Substitutions in a nanobody against Mlr0862

The target was Mlr0862 protein from an unclassified Aureimonas, possibly just one domain of it: MVKKGFETDATIDDQATSLAIEGLSFVASDTVLFNRFLRLTGLELENLRDAAGEPAFLAGVLDFIIGDETTLEEFAAHAGVRPQDVAAARRAFGTDYAESFS

The starting nanobody, numbered sequentially rather than by an antibody scheme, was: QVQLQESGGGLVQAGGSLRLSCAASGGISRFNLMGWFRQAPGKEREFVAASISDIDITYYADSVRGRFTISRDNAKNTVYLEMNSLKPEDTAVYYCAAINFDRRSRKLGEPLKFWGQGTQVTVSS

Predicted structure:
């Protein structure tokens, strides 16, 4: 039985969560990206605050960024990480969150 | 260029409260991210709380949720961290961080992260 998963999840959650929050701010700061994000998620600005409280929301932000190579490269450069670090952060949220947005 | 000025740290007994402040000066943009990280001796820096201006979204680490509250005064570009029910485990240097997203005045690909120098919070038993 593997017990390290709980410790790994807690550590990854902090790092992955921090990177995902940075991703949200990155997307929100660009009008074109933000409008596209809202359209793809079916959200409006007034609903965003409530949606942002859900754990699946941040995973969805990372999915949005990863889904476009140019956006991913720009975000990674902005965050001072590699694109694969962003993908690793997304994986830390697990596969269940990807289904929550579809 | 953005400069961050932290204040409000100190020594407090367990169960007590402190309020940290971080004022950003310089050319900080709308939709900026401001928040708090902390680093205890011998540990890696960890996320505590963050707030995104203009959309008023806040996030908390699970270890502080319900005890800490982040708030903003957007007119002053200042973020606050109200820390209640403090525990010895909260002892750390608390760093303010800001991310400036003014890409119209920056070269493509330059990171725009800024850190304060830190303020010590010590919680005694």
């Amino acid at each position: 039985m593997v017990k390290k998963g709980f410790e790994t999840d807690a550590t990854i959650d902090d790092q992955a969560t921090s990177l995902a929050i940075e991703g949200l701010s990155f997307v929100a700061s660009d009008t074109v990206l933000f409008n596209r994000f809202l359209r793809l998620t079916g959200l409006e600005l007034e609903n965003l605050r409530d949606a942002a409280g859900e754990p699946a929301f941040l995973a969805g932000v990372l999915d949005f960024i990863i889904g476009d190579e140019t956006t991913l490269e720009e975000f990674a450069a902005h965050a001072g990480v590699r694109p694969q670090d962003v993908a690793a952060a997304r994986r830390a949220f697990g596969t269940d969150y990807a289904e929550s947005f579809s | 260029q953005v400069q961050l000025q932290e204040s409000g740290g100190g020594l407090v007994q367990a169960g007590g409260s402190l309020r940290l402040s971080c004022a950003a000066s310089g050319g900080i943009s709308r939709f900026n991210l401001m928040g708090w990280f902390r680093q205890a001796p011998g540990k890696e820096r960890e996320f505590v709380a963050a707030s995104i201006s203009d959309i008023d979204i806040t996030y908390y680490a699970d270890s502080v949720r319900g005890r800490f509250t982040i708030s903003r005064d957007n007119a002053k570009n200042t973020v606050y961290l109200e820390m209640n029910s403090l525990k010895p485990e909260d002892t750390a240097v608390y760093y303010c961080a800001a991310i400036n997203f003014d890409r119209r005045s920056r070269k493509l690909g330059e990171p725009l992260k800024f850190w304060g120098q830190g303020t010590q919070v010590t919680v005694s038993s």

Nothing was tested at the bench, so every structure and every effect on binding here is a model's prediction.

1. With Y59H in CDR2, predicted affinity worsened sharply. The tyrosine had rested against target I21, L24, A52 and L58 and hydrogen-bonded to the A52 backbone. The mutant could not be placed reliably, probably because the smaller, more polar histidine suited that hydrophobic patch poorly.

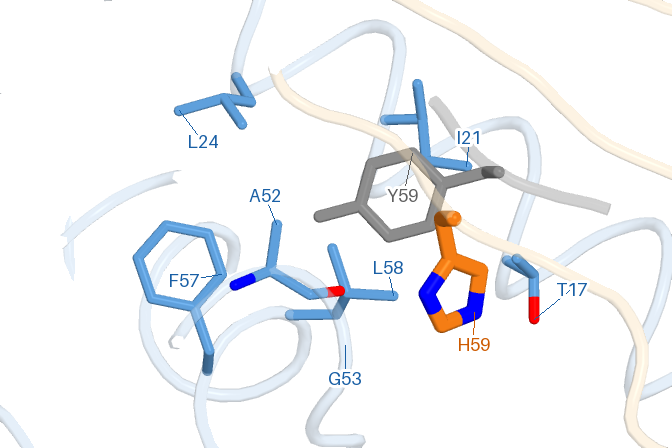
Y59H near target I21, L24, A52 and L58, with the old side chain gray, the new one orange and target residues blue. The close-ups each come from a single predicted structure, whose polar contacts are dashed; the text follows the consensus of the predictions, so the two can differ.

2. I55M in CDR2 plus P111I in CDR3 presumably made the binder inferior to the incumbent, still the starting design. I55 had contacted target F34 and made a backbone hydrogen bond to R49, while P111 only grazed target A77 and H78. No trustworthy pose emerged, leaving the cause unclear.

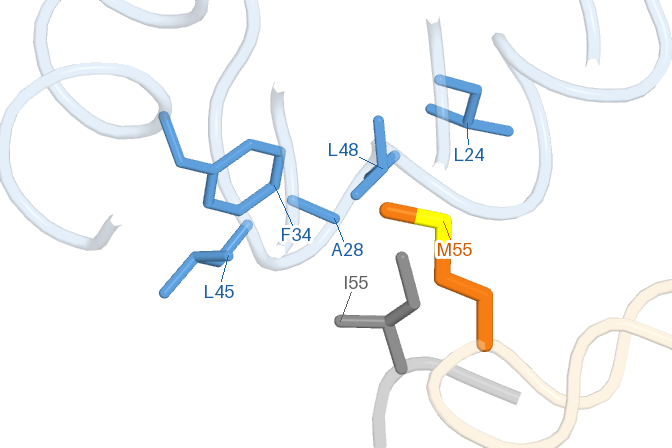
I55M beside target L24, A28, F34, L45 and L48.

3. With F31T in CDR1 and I52Y in CDR2, modelled binding suffered badly. F31 had lain against target A28 and S29, its backbone bonded to S25, and I52 against target L24 and S25. The mutant's placement was uncertain. Tyrosine may have been too bulky at 52, but the substitutions were not separated.

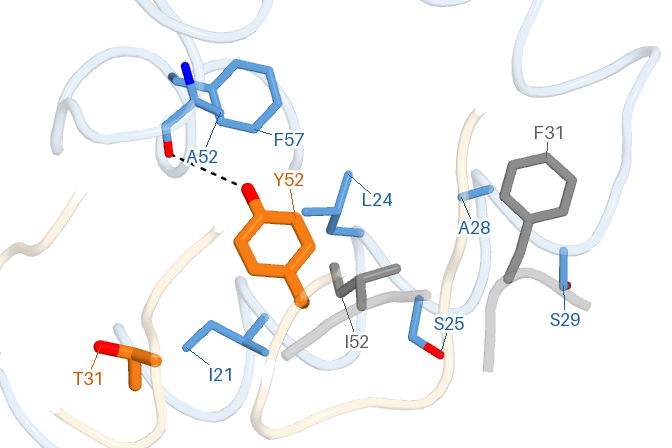
I52Y and F31T near target I21, L24, S25, A28 and S29.

4. Swapping in F31L alone gave a stronger predicted binder, which became the incumbent. Leucine kept none of the ring's contacts. However, binder I55 gained target L24, A28 and L48, while binder I57 let go of L24. Removing the ring perhaps let CDR2 settle more snugly.

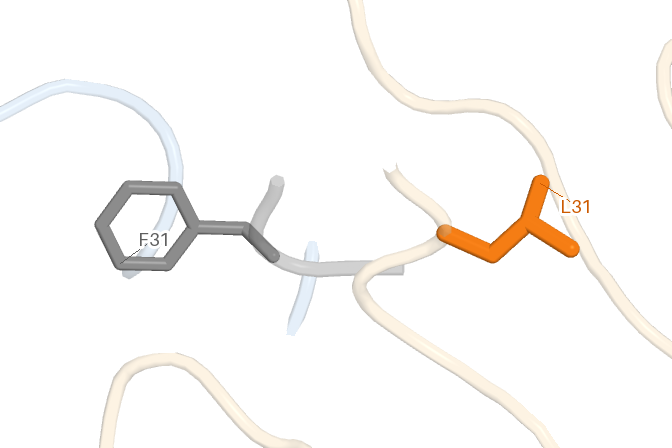
F31L, with the old binder laid onto the new pose and no target residue close enough to draw.

5. Carrying N32D in CDR1 and F101L in CDR3, the binder was expected to bind about as before, and neither was kept. Aspartate turned a glancing contact with target S25 into a hydrogen bond. Leucine retained target S25 and H78 but traded F26 for S29, with no evident net benefit.

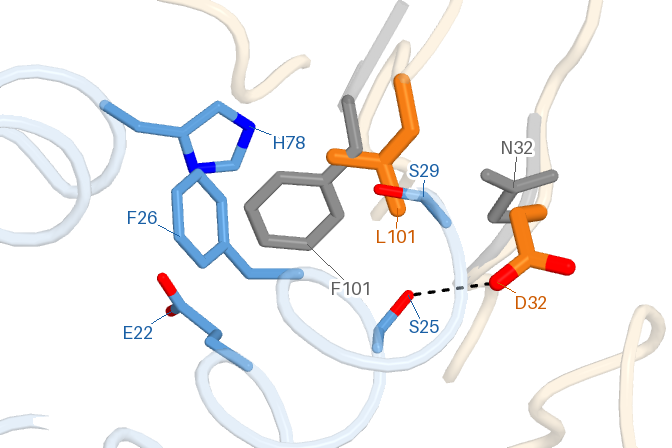
F101L and N32D near target E22, S25, F26, S29 and H78.

6. The affinity of the CDR3 mutant I99V/F101S was estimated to be higher than the incumbent's, and both were carried forward. Valine lost target E22 and only brushed H78. Serine replaced the ring's packing against target S25, F26 and H78 with a hydrogen bond to S25 and a backbone bond to S29, while binder R106 picked up F26. A small polar residue plausibly suited those target serines, though valine may have contributed.

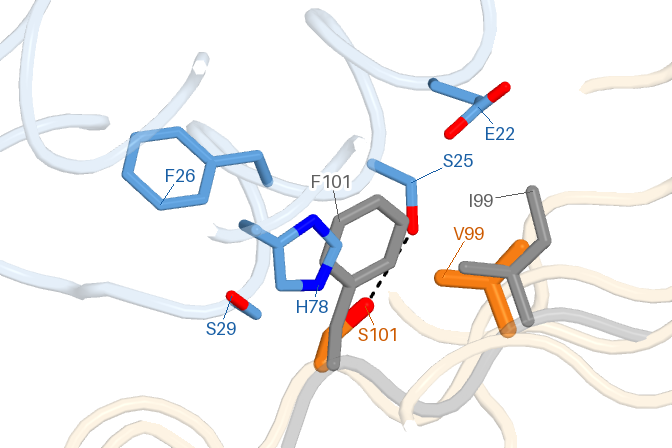
F101S and I99V near target E22, S25, F26, S29 and H78.

7. Y59F with S105A in CDR3 improved predicted affinity, making this the incumbent. Phenylalanine gave up the hydrogen bond to target A52 but kept the tyrosine's packing and added target F57. Given the histidine result, a hydrophobic ring seemed to matter more than the bond. Position 105 had no stable contact either way, but an indirect effect was possible: binder R106 moved from target F26 to A77, and binder R103 gained F26.

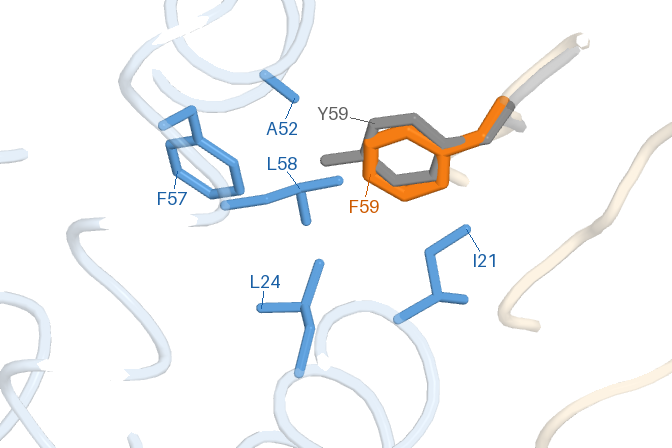
Y59F among target I21, L24, A52, F57 and L58.

8. S101F with R106L, both in CDR3, presumably left the binder far inferior to the incumbent. The ring covered target S25, F26, S29 and H78 but forfeited serine's hydrogen bonds. Leucine held target H78 without arginine's reach to A77. The pose shifted, and binder I55 lost target A28 and L48, so the disturbance apparently spread to CDR2.

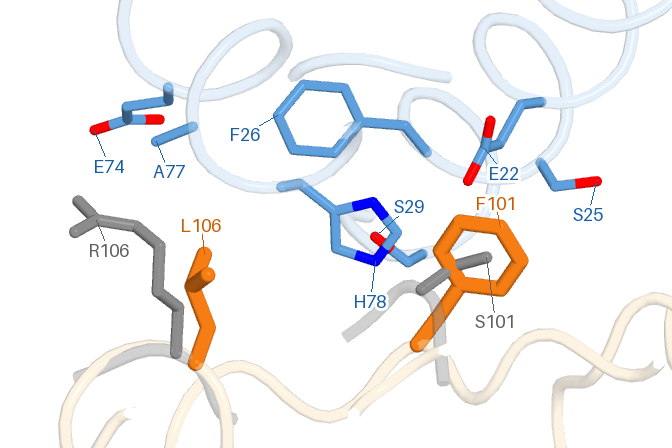
S101F and R106L near target S25, F26, S29, A77 and H78.

9. With S101I and L112N in CDR3, computed binding suffered. Isoleucine exchanged serine's hydrogen bonds for packing against target F26, S29 and H78. Asparagine hydrogen-bonded to H78 where leucine had packed, while binder N100 lost its backbone bond to that histidine. New hydrogen bonds, including some elsewhere, apparently did not compensate.

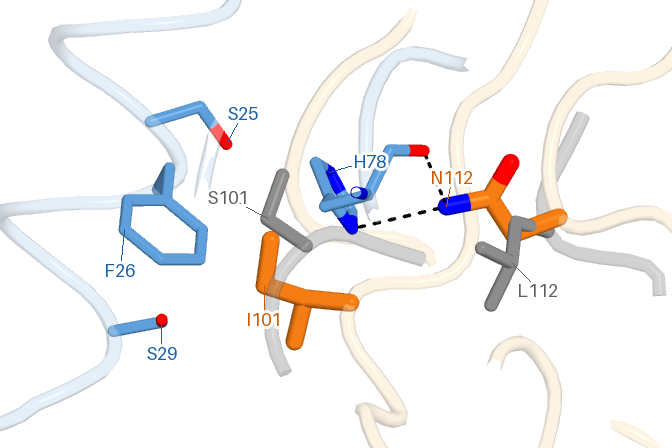
S101I and L112N beside target S25, F26, S29 and H78.

10. Swapping in I57G in CDR2 and R106S produced a much weaker predicted binder. Glycine abandoned isoleucine's contacts with target L48, R49 and A52, and serine lost A77 and hardly reached H78. Binder D56 also lost its backbone bond to target R49, and F59 lost L58, suggesting that I57 had braced its neighbors. Either truncation could have been costly.

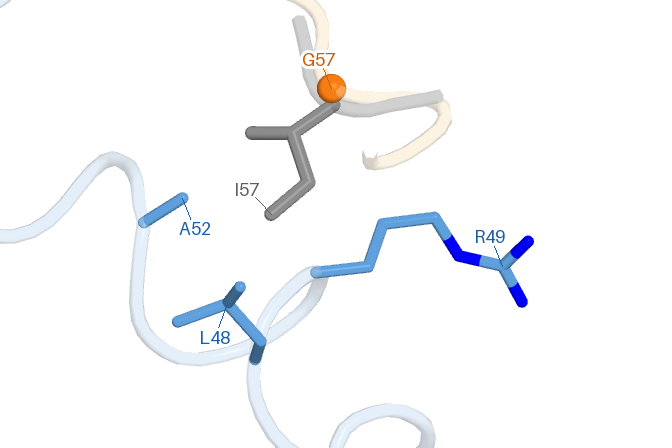
I57G beside target L48, R49 and A52.

11. Given I55V and R106Y, the binder was predicted to bind much as before, so the incumbent stayed. Valine kept target F34 and L48 while dropping L24 and A28. Tyrosine covered target A77 and H78 as arginine had, suggesting that positive charge was dispensable at 106.

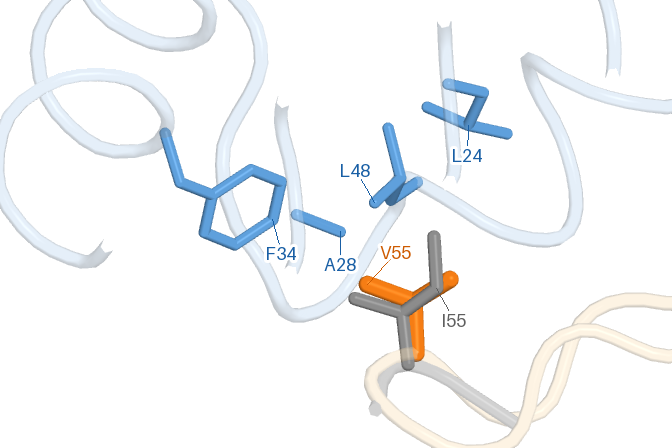
I55V near target L24, A28, F34 and L48.

12. With D54Y in CDR2 and K113R in CDR3, estimated affinity was close to the incumbent's, and neither was adopted. Position 54 switched from target A28 to S29. Arginine preserved lysine's salt bridge to target E22 and its hold on A79, adding a hydrogen bond to the H78 backbone, while binder S101 lost its bond to S29. Either cation seemed adequate.

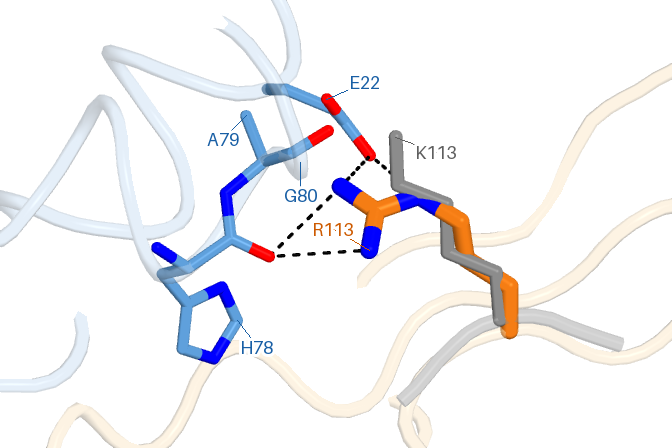
K113R near target E22, H78, A79 and G80.

13. I52L with N100D in CDR3 worsened predicted affinity greatly. Leucine retained target L24 and S25 but lost I21, and aspartate lost asparagine's backbone bond to target H78. Binder S101 also lost its bond to target S29. Both loops seemed less well seated, and added negative charge may have been unwelcome on this acidic target.

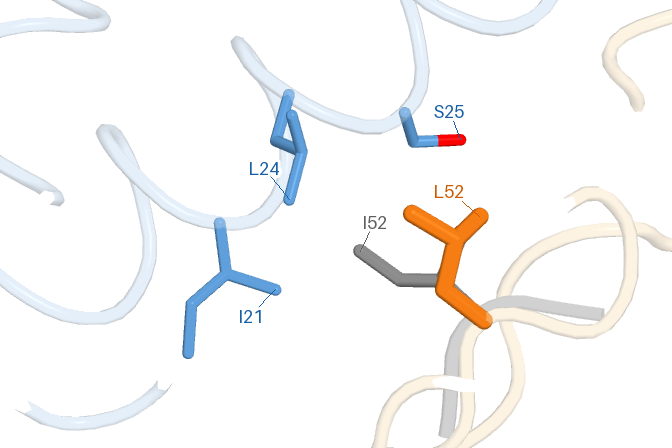
I52L beside target I21, L24 and S25.

14. S101F alone presumably made the binder inferior to the incumbent. The ring again replaced hydrogen bonds with packing against target S25, F26, S29 and H78, while binder R103 lost its packing against F26 and D30, and R106 lost A77. This isolated serine's advantage over phenylalanine, which probably crowded its neighbors. The steeper drop in mutant 8 suggested that R106L had added harm there.

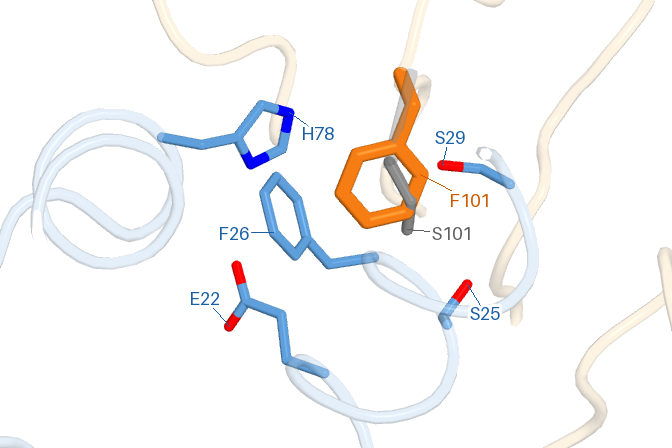
S101F near target E22, S25, F26, S29 and H78.

15. With I52L and R106I, modelled binding suffered heavily. Leucine again missed target I21, and isoleucine at 106 kept H78 but not A77. Binder I55 also slipped off target L48. Two large losses involving I52L cast suspicion on leucine's different branching, although it was never tried alone.

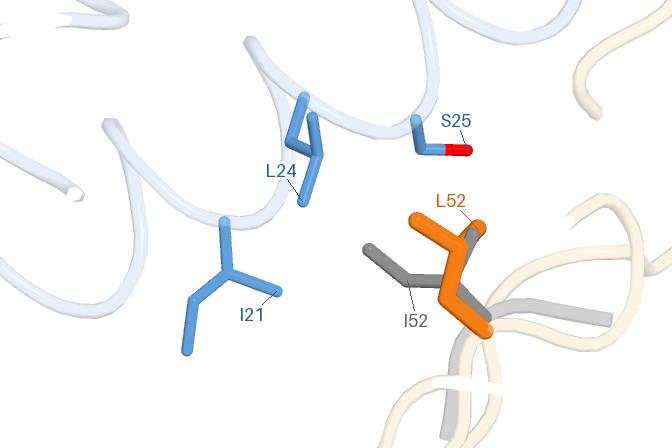
I52L near target I21, L24 and S25.

16. Swapping in L33V in CDR1 and L112F left a far weaker predicted binder. L33 had sat against target I21, E22 and S25, whereas the shorter valine only skimmed I21 and S25. Phenylalanine at 112 contacted target A79 instead of H78, and binder N100 and K113 lost their hydrogen bonds to those residues. Both leucines may have been the better size for their sites.

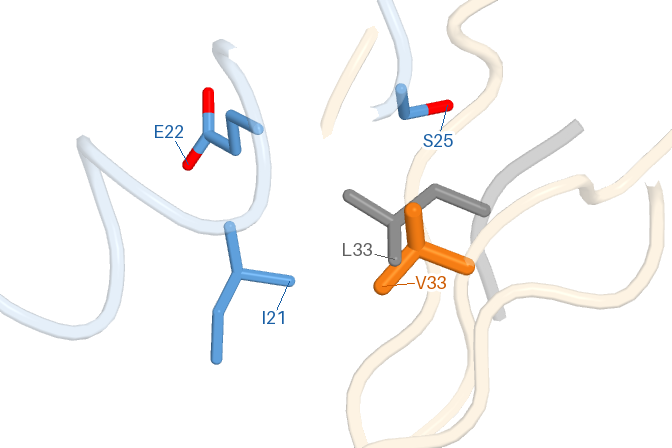
L33V beside target I21, E22 and S25.

17. With D54T and R106K, the binder was expected to bind about as readily as the incumbent, which was retained. Threonine loosened aspartate's contact with target A28, and lysine kept A77 while losing H78. Like tyrosine, and unlike leucine, serine or isoleucine, it still touched A77, so reach may have been what counted at 106.

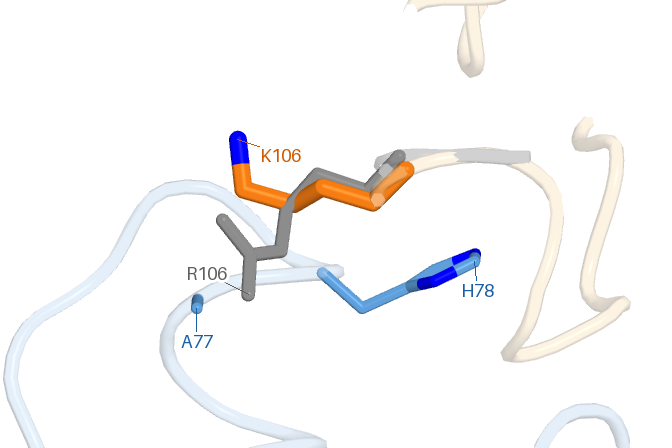
R106K beside target A77 and H78.

18. The affinity of the CDR3 mutant N100Q/L112P was estimated to be lower than the incumbent's. Glutamine lost the backbone bond to target H78, and proline lost most of leucine's contact with it. Binder R103 and R106 also came off target F26 and A77, respectively, hinting that CDR3 had loosened.

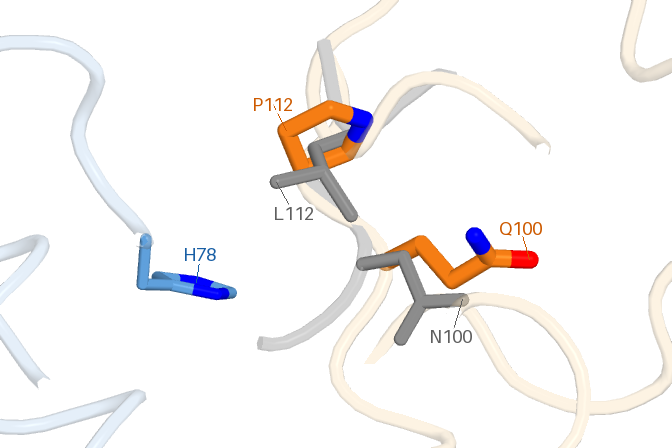
N100Q and L112P beside target H78.

The best design was mutant 7, carrying F31L, Y59F, I99V, F101S and S105A. It had a confidently modelled interface and was predicted to bind far better than the starting nanobody: QVQLQESGGGLVQAGGSLRLSCAASGGISRLNLMGWFRQAPGKEREFVAASISDIDITFYADSVRGRFTISRDNAKNTVYLEMNSLKPEDTAVYYCAAVNSDRRARKLGEPLKFWGQGTQVTVSS

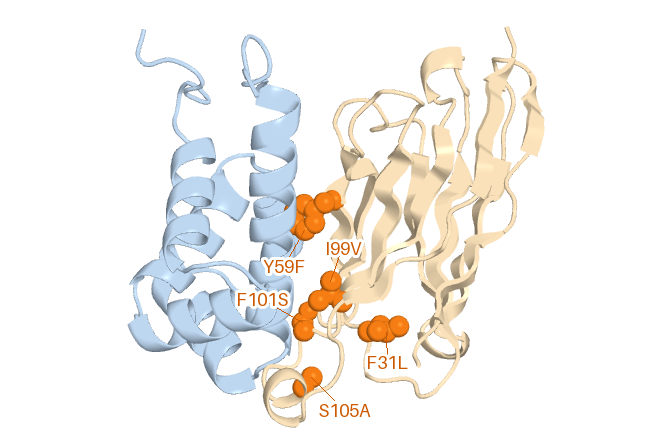
The final complex, with the target pale blue, the binder pale orange and side chains that differ from the start as orange spheres.

Overall, the predictions favored hydrophobic side chains over target I21, L24, F34, L48, A52, F57 and L58. The binder supplied these with L33, I52, I55, I57 and a nonpolar ring at 59, with valine apparently tolerated at 55. Position 31 did better as a leucine clear of the target than as a phenylalanine touching it.

The polar surface favored a small hydrogen-bonding serine at binder 101, facing target S25 and S29. Around target A77 and H78, the best design used N100, L112 and a long side chain at 106. Salt bridges joined binder D56 to target R49, binder R103 to target D30 and E74, and a cation at binder 113 to target E22, although removing those charges was never tested.

The clearest things to avoid, by prediction, were histidine at 59 and phenylalanine at 101. Replacing I52, N100 or L112, shrinking L33 or I57, and putting leucine, isoleucine or serine at 106 also accompanied predicted losses, but only in paired substitutions, so those warnings are less certain.